The target was a DUF5405 domain-containing protein from Xenorhabdus.

Target sequence: MKLDLGKYVITSDSRKFILNTKTILKSGKNAGQETLRTIGYYRHLNQLMRDVMRMEIDSADIRTLQQLSDKIDLITRNTAEMLNNMSTEIHRCHAQIRELESQHP

Starting binder sequence: MRSLSSLSPAFILVLLFYFVLKLKVFKLLREKFSLSDEEYEREYEKLSRKFDRLGEVIGPDIIKEAAEALERNGGDPEAAARELQEKFRSN

Here is the predicted structure of the unmutated complex.
């Protein structure tokens, strides 16, 4: 499975979920190309999501009620974009799963 | 053999994102800002309205079903996700 959430890319194998970020190479023969940087490995999606929340909402950066409110507004706007990316990936995943199911009913 | 096409991991991830975010925000509100009970209730209601708007973006009927599944499973998001996968499979 590969799920592109814009800033984050989630991949998985048979045993774990892998949280990655996109990184643009700055030098070398491949400069300007996008690559994935692994952040962590998780047995369960909720463990992965807690780390995403820690990275998106750092409590040390939120000092006022207005800052908290503004952060939630930002996350809400970003969620629509995230859902657009996930809708595309969901369609691809469903097609792949249907192909596997037809071979192994 | 369970069909993965009935409920994708991406959709489960969106549901987990919503509830984990909500829990973290309200925990932060209670613990960081030293609000009186009256102040907390006012701010809680303001933030709850923002989460209701986010839930409308995701899908309010599905959010309601996920919240009920989470409650039935004692707040365990993986158990709730498994229950929802079964429900959507029999769609």
């Amino acid at each position: 499975m590969k799920l592109d959430l814009g800033k984050y890319v989630i991949t998985s194998d048979s045993r774990k979920f892998i949280l990655n970020t996109k990184t643009i190479l700055k030098s070398g023969k491949n400069a300007g190309q996008e690559t994935l940087r692994t952040i962590g490995y998780y047995r369960h999606l909720n463990q992965l999501m807690r780390d995403v929340m820690r990275m998106e909402i750092d409590s040390a950066d939120i000092r006022t009620l207005q800052q908290l409110s503004d952060k939630i507004d930002l996350i809400t706007r970003n969620t629509a974009e995230m859902l657009n990316n996930m809708s595309t990936e969901i369609h691809r995943c469903h097609a792949q799963i249907r192909e596997l199911e037809s071979q192994h009913p | 053999m369970r069909s993965l096409s009935s409920l994708s991991p991406a959709f489960i991830l969106v549901l987990l994102f919503y509830f984990v975010l909500k829990l973290k925000v309200f925990k932060l509100l209670r613990e960081k800002f030293s609000l009186s009970d009256e102040e907390y209730e006012r701010e809680y209601e303001k933030l709850s309205r923002k989460f209701d708007r986010l839930g409308e973006v995701i899908g309010p009927d599905i959010i309601k079903e996920a919240a009920e599944a989470l409650e039935r499973n004692g707040g365990d998001p993986e158990a709730a996700a498994r229950e929802l996968q079964e429900k959507f499979r029999s769609n």

All structures and binding effects described here were computed, not measured.

## Candidate 1

F17G, L21V and K50H gave a large predicted loss against the starting design, which remained the running best. Binder F17 and L21, in helix 1, had shared the target's M53 and I75, while K50, in helix 2, had hydrogen-bonded to target S69 and formed a salt bridge with D73. The smaller side chains probably gave up hydrophobic contact, and histidine lacks lysine's reach and dependable charge.

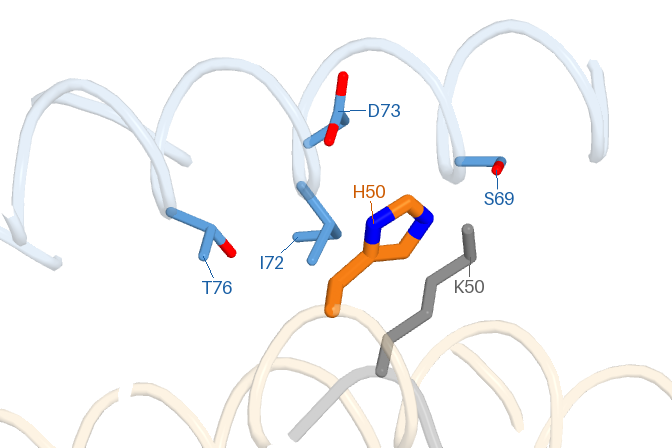
K50H near target S69, I72, D73 and T76, with the old side chain gray, the new one orange and target residues blue. Dashes in these pictures mark polar contacts in a single prediction; the text goes by what most predictions agree on, which may be fewer bonds.

## Candidate 2

With F33H, E43R and K50H, predicted affinity fell sharply. The binder's loop residue F33 had lain against target R63, T64 and L65, and its E43 had also touched L65. No reliable bound arrangement emerged, but a more polar ring and a reversed charge may have disturbed that patch.

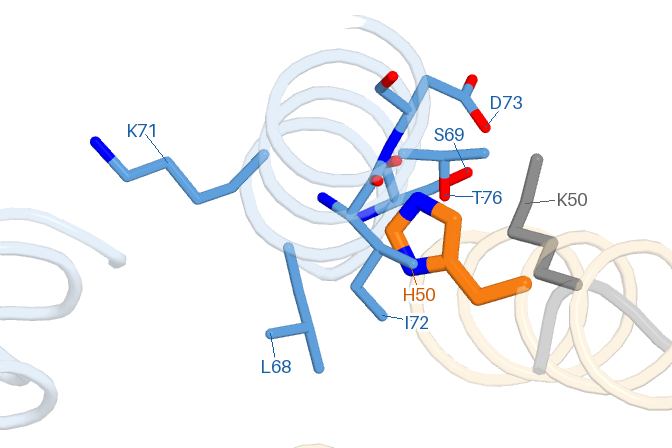
K50H overlaid on the earlier pose, near target S69, I72 and D73.

## Candidate 3

A10S, L13R and L47N brought a large predicted gain and were carried forward in a new running best. In helix 1, A10 had touched target L3 and M86, and L13 had met target L3, I10, L45 and M49. Now S10 kept M86 and hydrogen-bonded to target N46, against which R13 also rested. In helix 2, N47 met target I72, where leucine had only grazed L68.

The binder also shifted: its F11 gained target M86 and S87 and its V14 gained N46, while its F17 lost M49 and I75 and its V20 lost M53. Polar partners for N46 may have favored this placement, though no swap was tested alone.

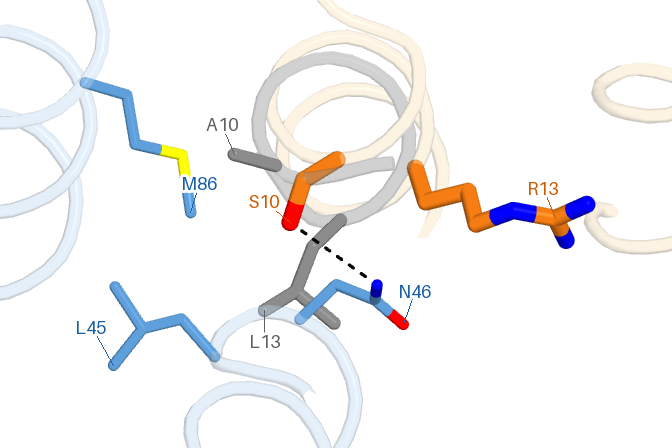
L13R and A10S near target L45, N46 and M86, with the old binder overlaid on the new pose.

## Candidate 4

The predicted effect of R13A, L15E and F33Q was strongly negative. Alanine probably could not reach target N46 as R13 had, and glutamine removed the ring lying along target R63 to L65. Binder L15 had only brushed target L83, but glutamate introduced a charge near that hydrophobic residue.

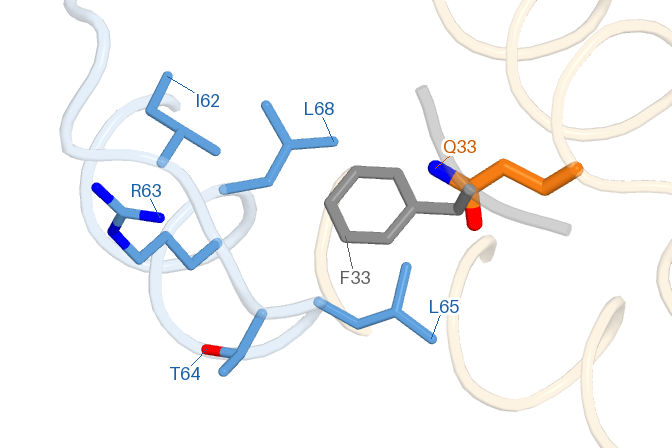
F33Q overlaid on the earlier pose, near target R63, T64 and L65.

## Candidate 5

Combining F11L, R13I and Y18A produced a large predicted loss. Binder Y18, in helix 1, had contacted target M53, I75, T76 and T79 and hydrogen-bonded to T76, a role alanine could hardly fill. The other swaps shortened the side chains facing target L83, M86 and S87 (binder F11) and target N46 (binder R13).

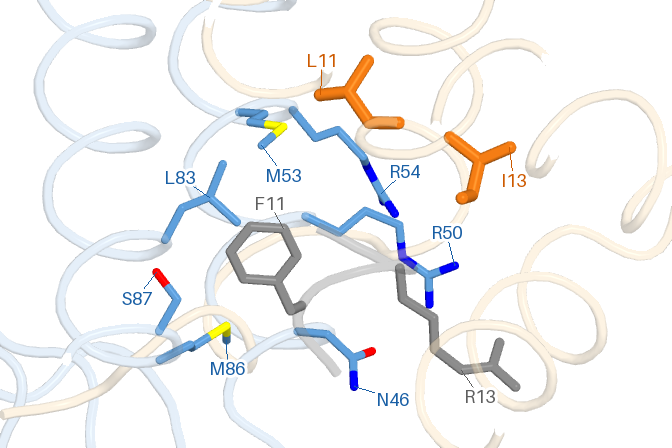
F11L and R13I overlaid on the earlier pose, near target N46, L83, M86 and S87.

## Candidate 6

After F11Y, V25K and F51Y, predicted affinity fell steeply. Binder F11 had sat against target L83 and M86, V25 against target I57 and I72, and F51 against that same I72. Each swap added a hydroxyl or a charge at a hydrophobic contact, where shedding water was probably costly.

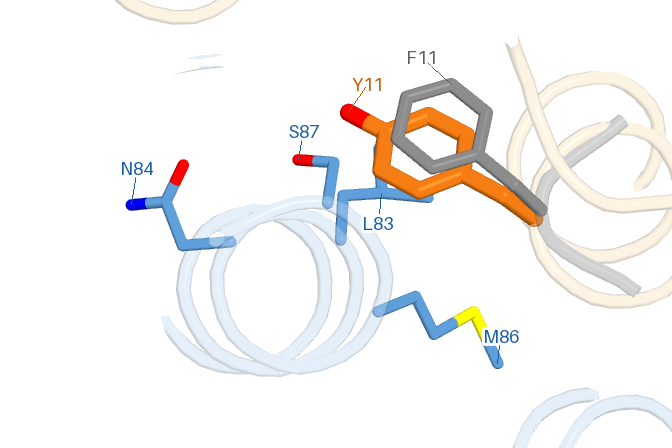
F11Y overlaid on the earlier pose, near target L83, M86 and S87.

## Candidate 7

L23F, V25I and K27E, all in helix 1, had a strongly negative predicted effect. Only V25 had made steady contact, with target I57 and I72, and isoleucine added just one carbon. The contacts did not readily explain so large a drop.

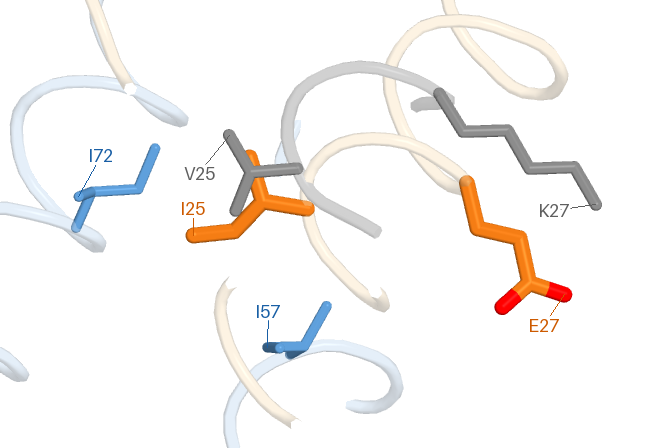
V25I and K27E, shown with target I57 and I72.

## Candidate 8

R13F, F17I and I58T led to a large predicted loss. Binder R13 and F17 had both met target N46, with F17 extending to R50 and M53, while binder I58 had touched target L83. Phenylalanine may have suited the polar N46 poorly, and threonine offered L83 less hydrophobic surface.

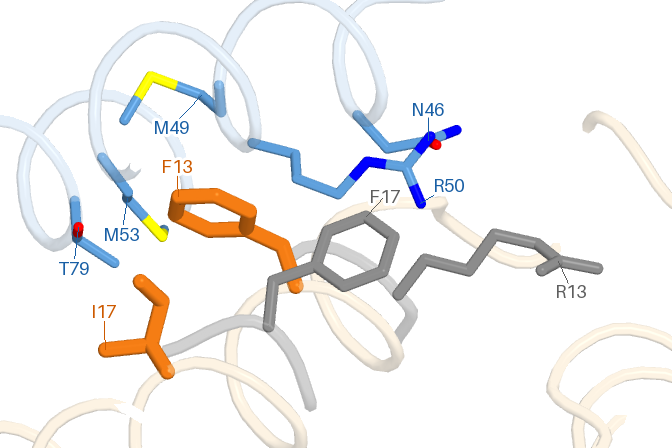
R13F and F17I overlaid on the earlier pose, near target N46, R50 and M53.

## Candidate 9

For S10D, Y18E and F33L, predicted affinity fell far below the running best. The swaps replaced the binder's hydrogen-bond partners for target N46 and T76, along with its ring beside target L65. Glutamate at position 18 was plausibly a poor match for the target's nonpolar M53 and I75.

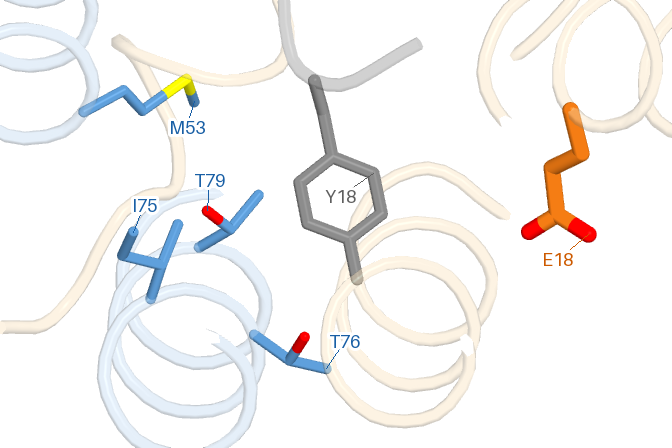
Y18E overlaid on the earlier pose, near target M53, I75, T76 and T79.

## Candidate 10

The swaps L21S, F33L and Q85R gave a heavy predicted loss. Serine was probably too small and polar to cover target M53, I57 and I75 as L21 had, and leucine lacked F33's flat face for target R63 to L65. Binder Q85, in helix 4, had made no lasting target contact.

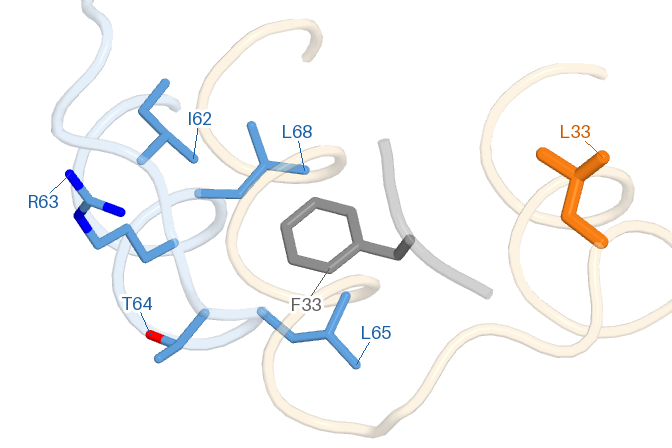
F33L overlaid on the earlier pose, near target R63, T64 and L65.

## Candidate 11

With L15I, V25F and N47V, the predicted effect was strongly negative. Binder V25 and N47 had both touched target I72, so a bulky ring and a branched valine may have fitted badly around it. Binder L15 had been marginal to the interface.

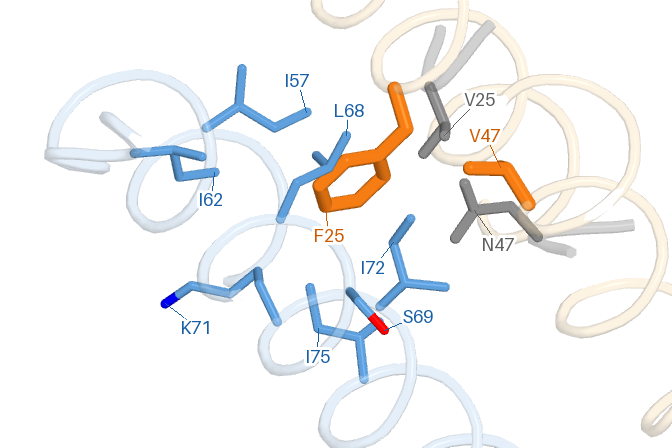
V25F and N47V near target I57, L68 and I72.

## Candidate 12

F11I, N47S and L54P made predicted affinity fall sharply. Binder L54 had rested on target A80 and L83, and proline probably distorted helix 2 there. The other swaps shrank the side chains facing target M86 and I72.

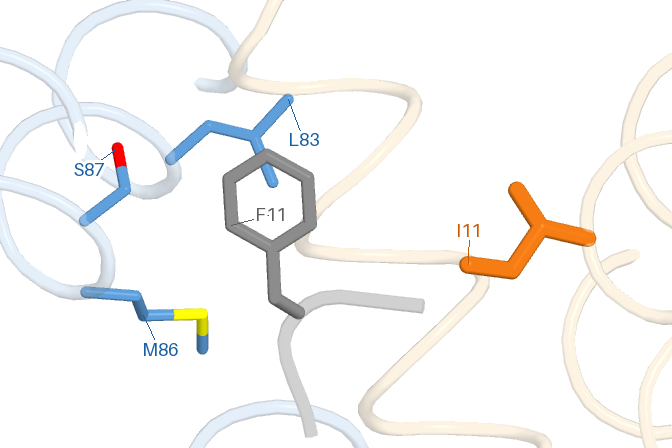
F11I overlaid on the earlier pose, near target L83, M86 and S87.

## Candidate 13

R2D, F11D and K46L resulted in a large predicted loss. The binder's loop residue R2 had touched target I90 and hydrogen-bonded to H94, whereas its K46 had only skimmed target S69. Aspartate probably lacked the reach at position 2 and, at position 11, set an unfavorable charge beside target L83 and M86.

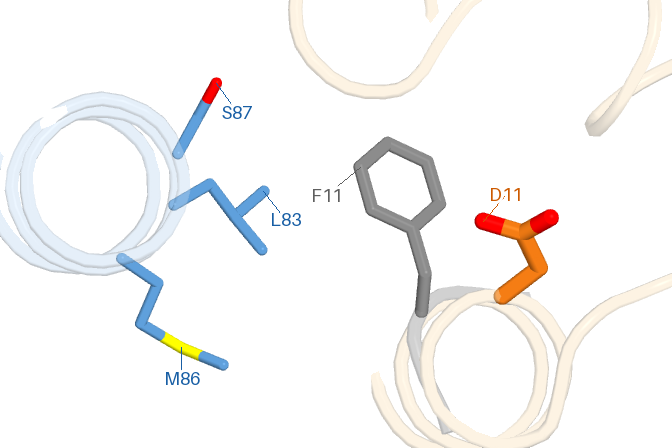
F11D near target L83, M86 and S87.

## Candidate 14

The predicted effect of L21F, K32W and K50H was strongly negative. Binder L21 had contacted target M53, I57 and I75, K32 had hydrogen-bonded to the backbone of target I62, and K50 had paired with target S69 and D73. Losing the lysines' polar contacts was a plausible cause, though this candidate could not be placed reliably on the target.

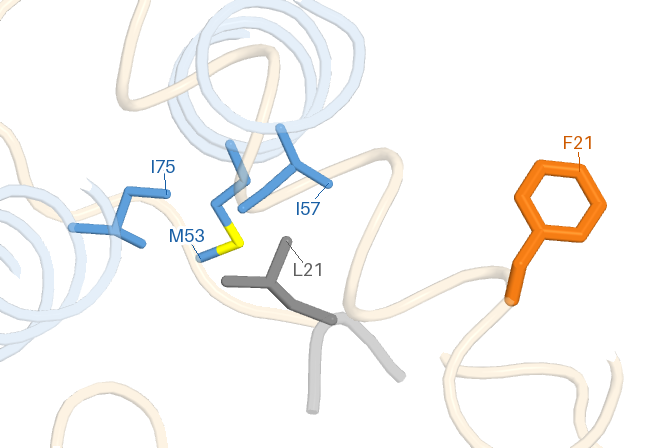
L21F overlaid on the earlier pose, near target M53, I57 and I75.

## Candidate 15

L7I, N47S and L54F yielded a large predicted loss. A ring at position 54 may have crowded target A80 and L83, and serine at 47 may have fallen short of target I72. The binder's loop residue L7 had scarcely reached target I90.

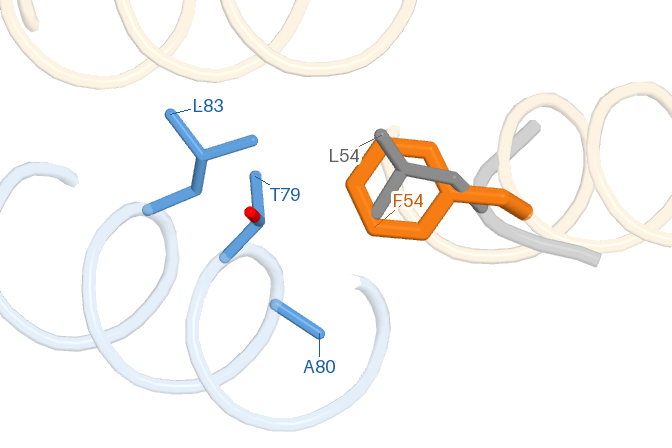
L54F overlaid on the earlier pose, near target T79, A80 and L83.

## Candidate 16

With S10V, F17R and L21F, predicted affinity rose, and this candidate became the running best. Binder F21 kept leucine's contacts with target M53, I57 and I75, perhaps filling that hydrophobic patch more fully. Its presence here suggested that candidate 14 had suffered from the lysine swaps.

The other changes did not explain the gain. Binder V10 lost the hydrogen bond to target N46 and only grazed L45, N46 and M86. Binder R17 gave up target N46 and M53 and lay against R50, a like charge. Contacts from binder F11, V25 and L35 to target S87, I57 and L65, respectively, also disappeared.

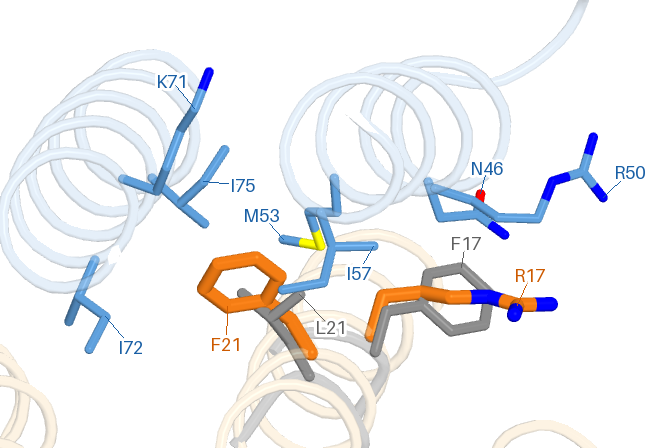
L21F and F17R near target R50, M53, I57 and I75.

## Candidate 17

K32I, L54Y and I58W caused a large predicted loss. Isoleucine's side chain could not reproduce K32's hydrogen bond to the backbone of target I62. In helix 2, L54 and I58 had shared target L83, where the large rings may have lacked room.

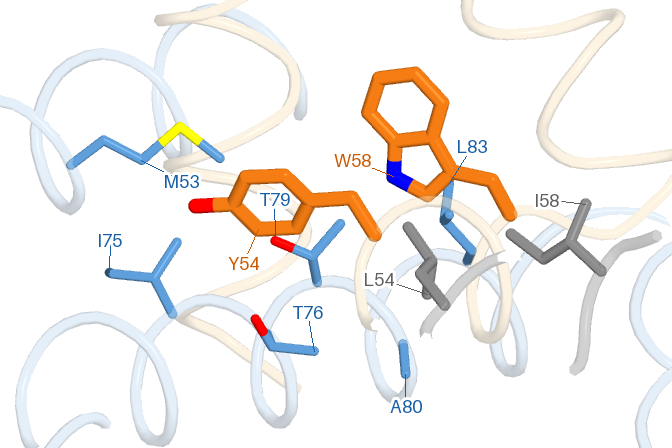
L54Y and I58W overlaid on the earlier pose, near target T79, A80 and L83.

## The overall best and the target's preferences

Candidate 16 was the best design, a large predicted gain over the start with a confidently modelled interface. Its net swaps were A10V, L13R, F17R, L21F and L47N.

Final binder sequence: MRSLSSLSPVFIRVLLRYFVFKLKVFKLLREKFSLSDEEYEREYEKNSRKFDRLGEVIGPDIIKEAAEALERNGGDPEAAARELQEKFRSN

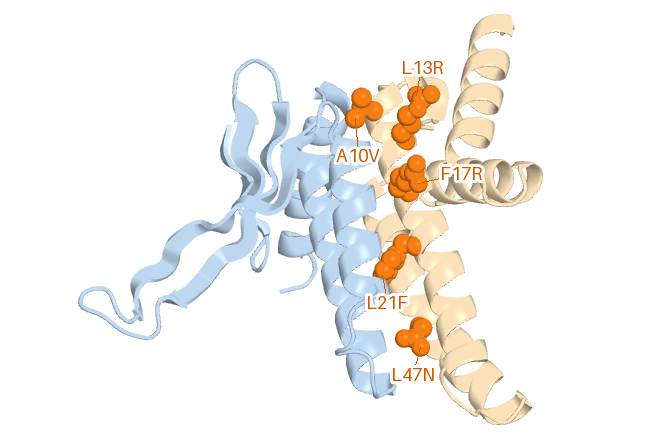
The final complex, with the target pale blue, the binder pale orange and side chains that differ from the start as orange spheres.

Because swaps always came in groups, the preferences at single positions were inferred. The predictions favored a largely hydrophobic face on binder helix 1: F11 against target L83 and M86, Y18 across target M53, I75 and T79 with a hydrogen bond to T76, F21 against target M53, I57 and I75, and a compact V25 by target L68 and I72. Beyond that helix, they favored aromatic F33 along target R63 to L65, F51 on target I72, and aliphatic L54 and I58 by target L83.

Among polar residues, they favored binder R13 at target N46, N47 at target I72, and lysines at 32 and 50 to reach the target's I62 backbone and its S69 and D73. Binder positions 10 and 17 accepted quite different side chains. The predictions argued against adding charge or polarity at positions 11, 21 and 25, removing the rings at 11, 18 or 33, adding bulk at 25, 54 or 58, placing proline in helix 2, or replacing either of those lysines.